Side-chain substitutions in a nanobody modelled against biotin carboxyl carrier protein

The surface covered by the nanobody consisted of a proline-containing loop and the neighbouring strands of the biotin carboxyl carrier protein of a bacterial acetyl-CoA carboxylase. All structures and effects on binding described here were computed from modelled interfaces, and none was measured.

Target sequence: MSTMNAQLPGVFYRRPTPDHAPFVEVGGKVEPGQTIALIEVMKTYNEVKADRSGTVSRILLDDGDEVEAGQGIVEVDEV

Starting nanobody sequence: EVQLQESGGGLVQAGGSLRLSCAASGSISGYLAVGWYRQAPGKQREVVAVILSSGSAIYVDSVKGRFTISRDNAKNTVYLQMNSLKPEDTAVYYCNVRKTWSADGQEWGKGTLVTVSS

This is the structural model for those sequences.
Amino acid sequence: MSTMNAQLPGVFYRRPTPDHAPFVEVGGKVEPGQTIALIEVMKTYNEVKADRSGTVSRILLDDGDEVEAGQGIVEVDEV
Amino acid sequence: EVQLQESGGGLVQAGGSLRLSCAASGSISGYLAVGWYRQAPGKQREVVAVILSSGSAIYVDSVKGRFTISRDNAKNTVYLQMNSLKPEDTAVYYCNVRKTWSADGQEWGKGTLVTVSS
């Protein structure tokens, strides 16, 4: 089990828009390069990409939560 | 405020294809998301596909592999290529632009009807 962390401080979003399903959900698979979240920094929306493969075990933040650089955002059970 | 005009809807047999276009009256560069929603009779309007400001295209699961969204920033136009159409794709398709994560920055087109016959 490992944790993917935010690289930027800002406002966290787990989905691309309020009307869309989340990028990833608990029990879903992720692959390197896959978008897992957005972080808004000064009105610019930055995609957070997975850097490993696995099954998502937890999503640690919700839409609109503030996040700090280095803070954990998604836990993954690696294969 | 930009105005949006859809075109390309019509009647098509199952298995067929249609290409929708959405022309914006001004620049939509830098918007958080631009894309397509649809509303079937008796159902709530649902997201179909969006292009994020980063350029990534995001699709609802029911259309993945069949629909392709694209944009031409020089023409302020967004396209939806719909292949392998099914009767359940029958809906009014709306173009949408969203400037920020807030709902206040949204603009909608008037919609274009797509009917898929079996």

Residues were numbered sequentially along each chain, without an antibody numbering scheme. In the starting model, the binder's CDR1 lay against target Tyr45, CDR2 reached from Pro16 to Glu47, and CDR3 covered Tyr45 and much of the loop. Framework residues Tyr37 and Val47 met target Asp19 and His20, respectively. Every substitution was made in the binder, and each mutant was compared with the template, the best design up to that point.

The first mutant carried phenylalanine in place of both Leu32 in CDR1 and Thr100 in CDR3. The leucine had packed against target Tyr45, which the threonine only grazed. Modelling suggested that the binder gained affinity, and this mutant became the template. Phe32 kept the contact with Tyr45, while Phe100 reached target Lys43. The rings probably covered more nonpolar surface, including the hydrocarbon stem of the lysine, although their contributions could not be separated.

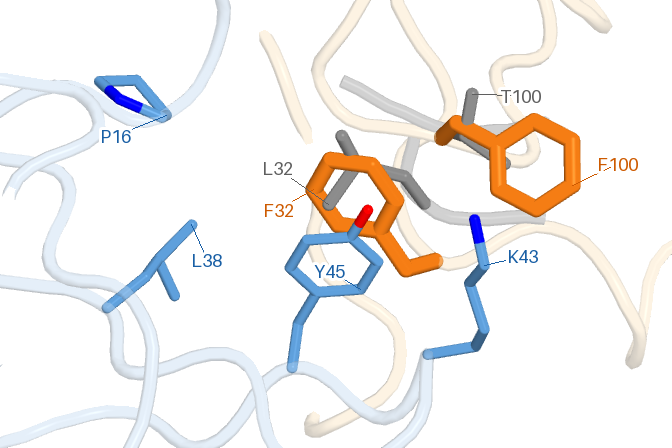
Phenylalanine in place of Leu32 and Thr100 near target Lys43 and Tyr45, with old side chains gray, new ones orange and target residues blue. The close-ups each come from a single predicted structure, whose polar contacts are dashed; the text counts only contacts that most of the models share.

Leucine was next put in place of Phe32, and arginine in place of Trp101 in CDR3. Phe32 had rested on target Tyr45; Trp101 had packed against Tyr13, Arg15, Thr17, Pro18, Tyr45 and Asp63 and hydrogen-bonded to the Arg15 backbone. The pair was predicted to disfavor binding strongly, and no reliable complex emerged. Because the starting design had accommodated Leu32, exchanging a broad indole for a flexible cation near target Arg15 was the likelier cause, though it was not tested alone.

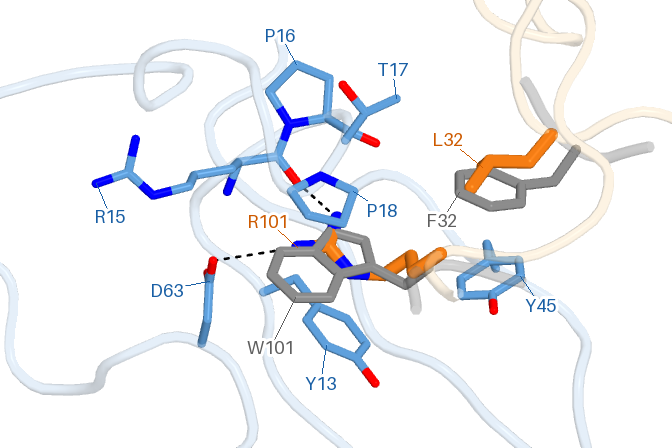
Arginine in place of Trp101 and leucine in place of Phe32, with target Tyr13, Arg15, Pro18 and Tyr45.

Another mutant had asparagine in place of Leu52, a CDR2 residue lying against target Phe23 and Glu47. Predicted affinity went down sharply, and the binder could not be placed with confidence. A short polar amide was presumably a poor replacement for leucine beside an aromatic ring.

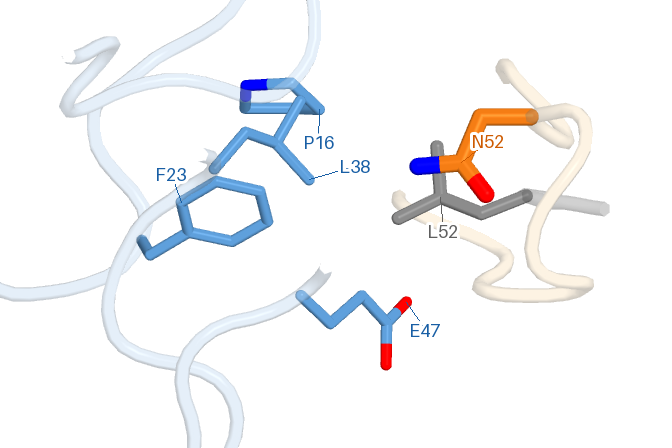
Asparagine in place of Leu52, with target Phe23 and Glu47.

Valine was also tried in place of Leu52, between the same target residues. As a result, predicted affinity was lost. Val52 touched Pro16 and Glu47 but not Phe23, and new hydrogen bonds from nearby CDR2 serines did not compensate. Nonpolar character alone appeared insufficient, with the longer reach of leucine also mattering.

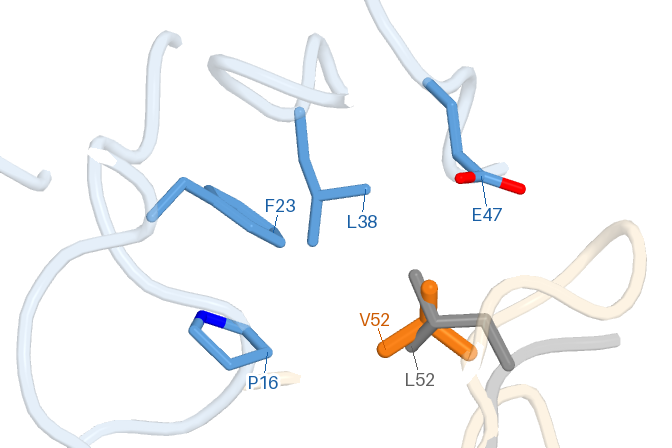
Valine in place of Leu52, with target Pro16, Phe23 and Glu47.

Proline in place of Phe32 was combined with threonine in place of Tyr59 in CDR2. The former residue had packed on target Tyr45, and the latter had brushed His20. Modelling suggested a large loss of affinity and gave no dependable binding mode. Proline may have distorted CDR1 as well as removing a ring from Tyr45, but the threonine could have contributed.

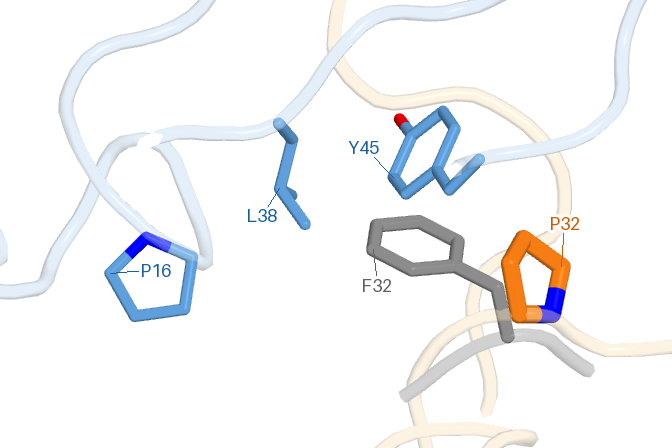
Proline in place of Phe32, with target Pro16, Leu38 and Tyr45.

Leucine in place of Phe32 was then paired with tyrosine in place of Phe100, altering the residues that faced target Tyr45 and Lys43. The combination was predicted to disfavor binding. Both contacts survived, while binder Val50 shifted from Thr17 to Pro16. The contacts offered little explanation, and either the missing ring at 32 or the added hydroxyl at 100 could have been responsible.

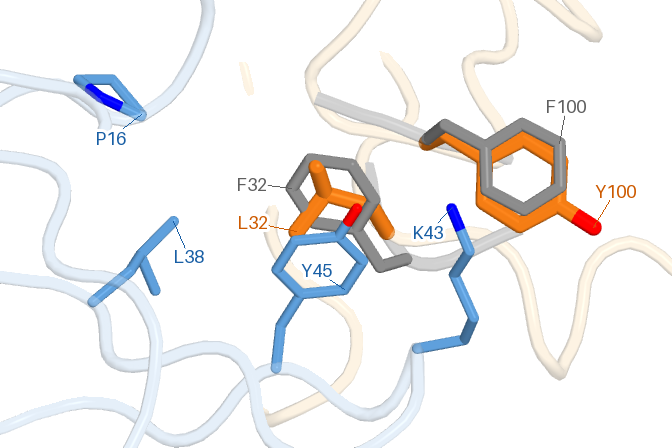
Leucine in place of Phe32 and tyrosine in place of Phe100, with target Lys43 and Tyr45.

Isoleucine was introduced in place of Ser56, a CDR2 residue that hydrogen-bonded to target Glu47 and Lys49. Under this substitution, computed affinity went down. Ile56 packed against Thr35 and Glu47, and binder Leu52 lost its contacts with Phe23 and Glu47. A hydroxyl evidently suited this charged patch better than a bulkier hydrocarbon unable to form hydrogen bonds.

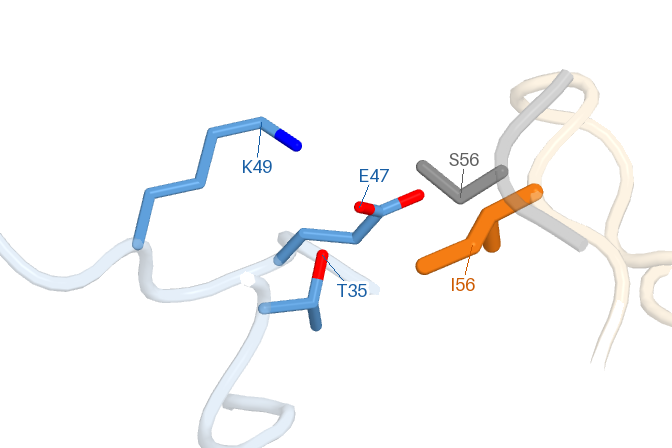
Isoleucine in place of Ser56, with target Thr35, Glu47 and Lys49.

A further mutant placed glutamate at the position of Leu52, which adjoined target Phe23 and Glu47. Affinity was again predicted to be lost. Glu52 packed on Pro16 but brought its negative charge close to Glu47, where repulsion was likely. All three replacements thus pointed to a preference for a leucine-sized nonpolar group, although the contacts did not explain why glutamate fared better than asparagine.

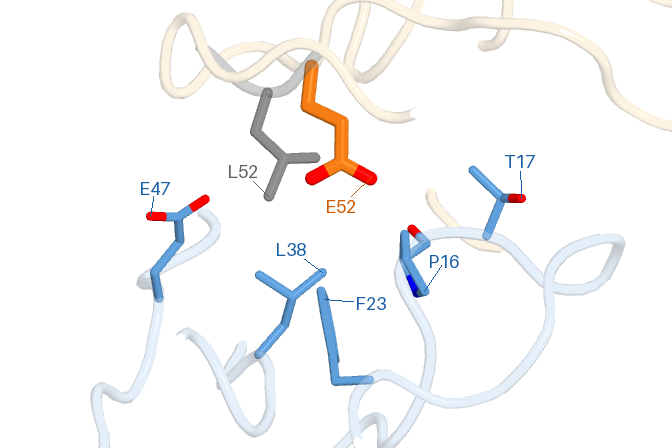
Glutamate in place of Leu52, with target Pro16, Phe23 and Glu47.

Leucine was tested in place of Tyr59, which made only glancing contact with target His20. Modelling suggested that the binder retained about the same affinity, and the template was left unchanged. Leu59 was equally peripheral, and an added hydrogen bond from the backbone of binder Ile58 to His20 brought no evident benefit. The aromatic ring seemed to contribute little here.

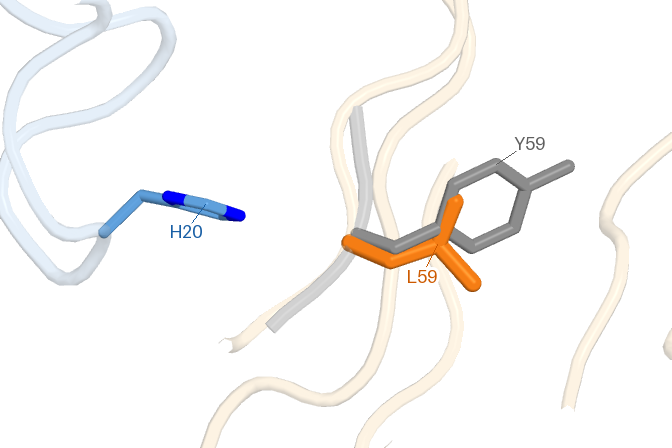
Leucine in place of Tyr59, with target His20.

Asparagine in place of Ser53 in CDR2 was combined with glycine in place of Ala103 in CDR3. Neither original residue touched the target consistently. Together the substitutions were predicted to favor binding, and both were carried into the template. The new residues also lacked steady contacts, so the interface did not explain the gain. An effect on loop conformation was possible, since asparagine and glycine both tolerate unusual backbone angles.

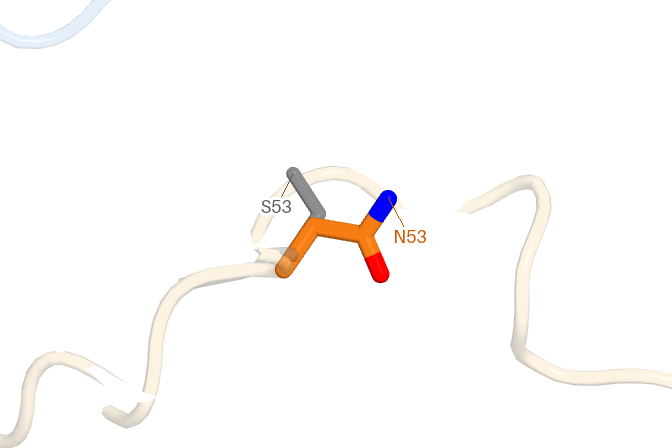
Asparagine in place of Ser53, with no target residue near enough to be drawn.

Valine in place of Phe32 and tryptophan in place of Phe100 followed, at the positions resting on target Tyr45 and Lys43. Predicted affinity went down steeply. Val32 still met Tyr45, and Trp100 touched both Lys43 and Tyr45, so lost contacts did not account for the result. Valine may have covered the tyrosine poorly, or the indole may have fitted awkwardly.

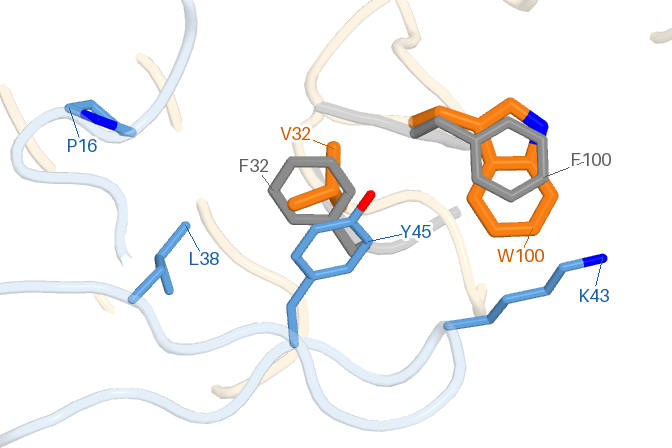
Valine in place of Phe32 and tryptophan in place of Phe100, with target Lys43 and Tyr45.

In CDR3, proline was put in place of Arg98 and phenylalanine in place of Lys99. The arginine had packed on target Thr17 and formed a salt bridge with Asp19, whereas the lysine scarcely reached Tyr45. Much of the predicted affinity was lost, and modelling produced no convincing complex. Removing the salt bridge and constraining the backbone were plausible causes, but an effect of Phe99 could not be excluded.

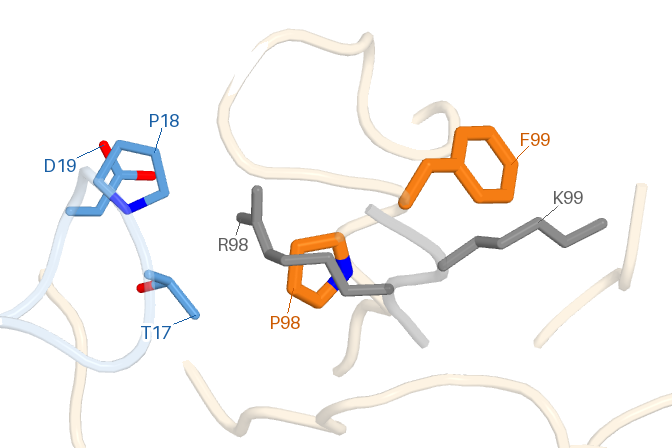
Proline in place of Arg98 and phenylalanine in place of Lys99, with target Thr17, Pro18 and Asp19.

The two rings facing target Tyr45 and Lys43 were next exchanged, with isoleucine in place of Phe32 and lysine in place of Phe100. Modelling suggested that the binder lost affinity by a wide margin. Ile32 remained on Tyr45, but Lys100 found no steady partner, perhaps because target Lys43 repelled it. Binder Asn53 gained hydrogen bonds to the target backbone, while Tyr37 lost its bond to Asp19. The decline could not be assigned to either substitution alone.

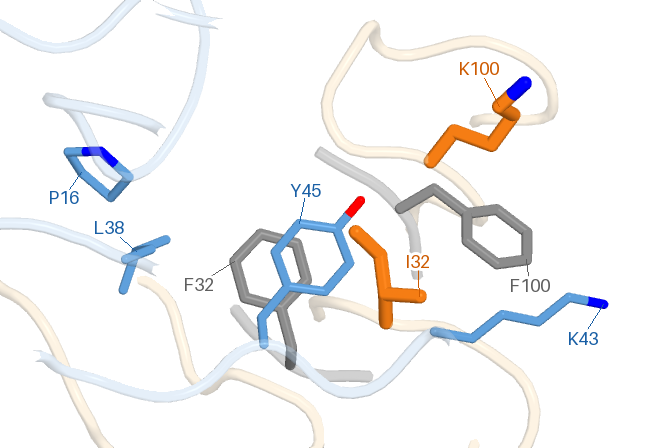
Isoleucine in place of Phe32 and lysine in place of Phe100, with target Lys43 and Tyr45.

Valine was introduced in place of Ser54, a CDR2 residue hydrogen-bonded to target Glu47. This single substitution was predicted to disfavor binding strongly. Val54 merely packed against the glutamate, and the bond between binder Ser56 and target Lys49 disappeared. As at position 56, covering a carboxylate while removing its hydrogen-bond donor was probably costly.

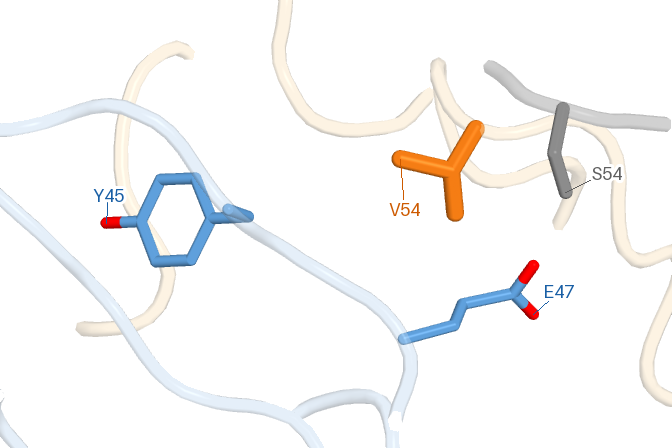
Valine in place of Ser54, with target Tyr45 and Glu47.

Phenylalanine was tried in place of Ile58, which lay in CDR2 against target Pro16, His20 and Phe23. Computed affinity went up, and the mutant became the template. Phe58 kept all three contacts and extended to Thr35. Its ring probably filled this hollow of cyclic side chains more completely, outweighing the loss of the contacts from binder Leu52 to Phe23 and from Ser56 to Lys49.

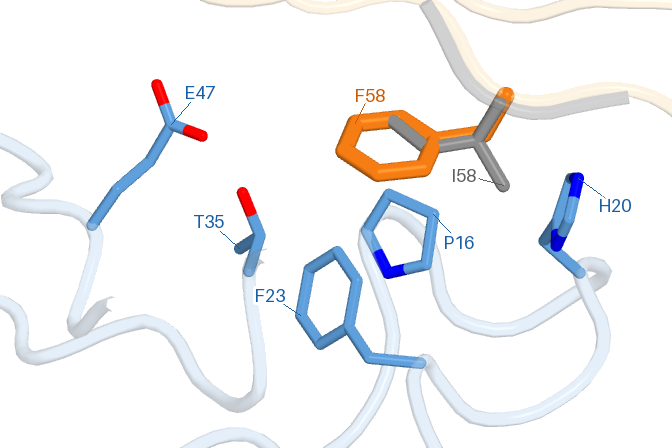
Phenylalanine in place of Ile58, with target Pro16, His20, Phe23 and Thr35.

Asparagine was then put in place of Trp101, the residue spanning target Tyr13, the loop around Pro18, Tyr45 and Asp63. As a result, predicted affinity was lost. Asn101 retained packing on Tyr13, Pro18 and Tyr45, and its backbone still hydrogen-bonded to Tyr45, but contacts with Arg15, Thr17 and Asp63 vanished. The site appeared to reward the breadth of the indole.

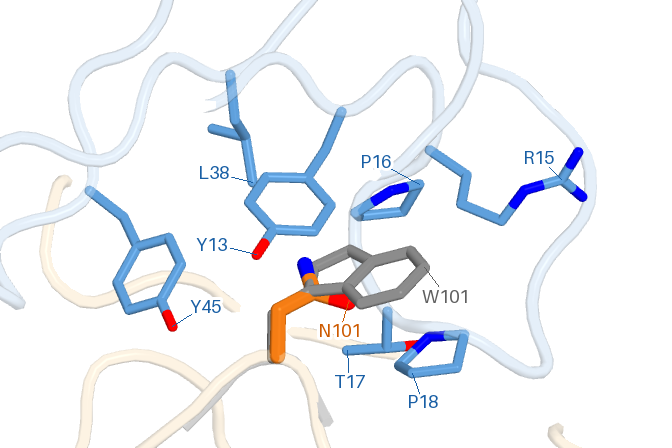
Asparagine in place of Trp101, with target Tyr13, Arg15, Thr17, Pro18 and Tyr45.

Valine in place of Phe58 was paired with lysine in place of Phe100. The first ring had contacted target Pro16, His20, Phe23 and Thr35, and the second Lys43. Modelling suggested that the binder lost affinity. Val58 no longer reached Thr35, and Lys100 left Lys43 and only skimmed Tyr45. Reduced packing at either site could have outweighed the hydrogen bonds that binder Ser56 gained with Thr35 and Lys49.

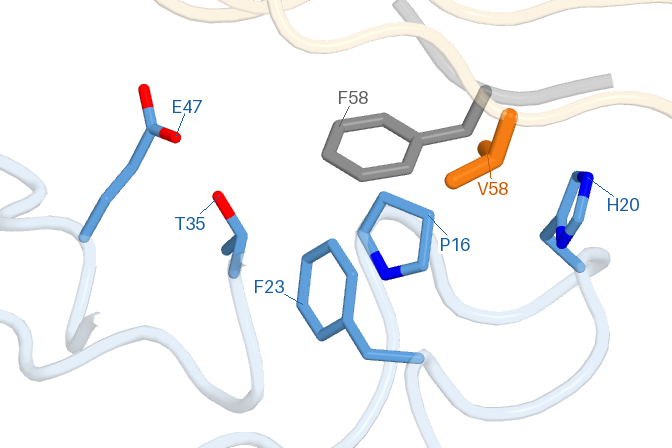
Valine in place of Phe58, with target Pro16, His20, Phe23 and Thr35.

The best design overall carried Phe32, Asn53, Phe58, Phe100 and Gly103 as its changes from the start. Its interface was modelled with confidence, and it was predicted to bind far better than the starting nanobody.

Final nanobody sequence: EVQLQESGGGLVQAGGSLRLSCAASGSISGYFAVGWYRQAPGKQREVVAVILNSGSAFYVDSVKGRFTISRDNAKNTVYLQMNSLKPEDTAVYYCNVRKFWSGDGQEWGKGTLVTVSS

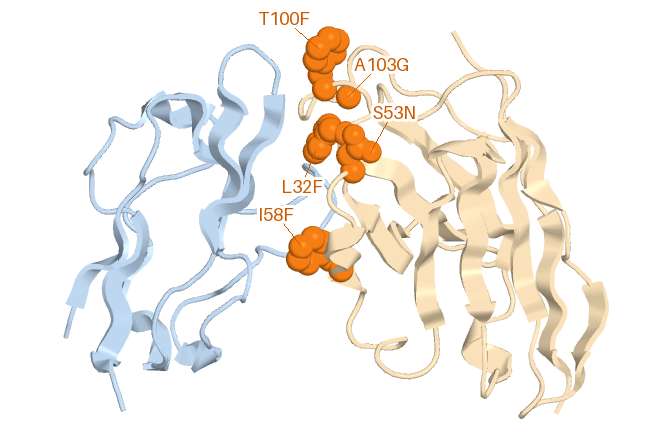
The final complex, with the target pale blue, the binder pale orange and the side chains that differ from the start as orange spheres.

Taken together, the predictions favored aromatic packing supported by a few polar contacts. Binder Trp101 covered the broadest area, from target Tyr13 to Tyr45, and Phe58 occupied the hollow lined by Pro16, His20, Phe23 and Thr35. Phenylalanines at 32 and 100, against target Tyr45 and Lys43, were favored as a pair. Position 52 preferred leucine, and target Glu47 was best met by the small hydroxyl side chains of Ser54 and Ser56. Binder Arg98 and Tyr37 supplied a salt bridge and a hydrogen bond to Asp19, although neither was varied alone. Asn53 and Gly103 helped jointly without steady contact, and position 59 accepted either tyrosine or leucine.

The predictions argued against nonpolar replacements for the two serines, shorter or acidic residues at 52, and a small side chain at 101. With less certainty, because they arose only in double mutants, they also disfavored proline at 32 or 98 and positive charge at 100 or 101, beside the target's own Lys43 and Arg15.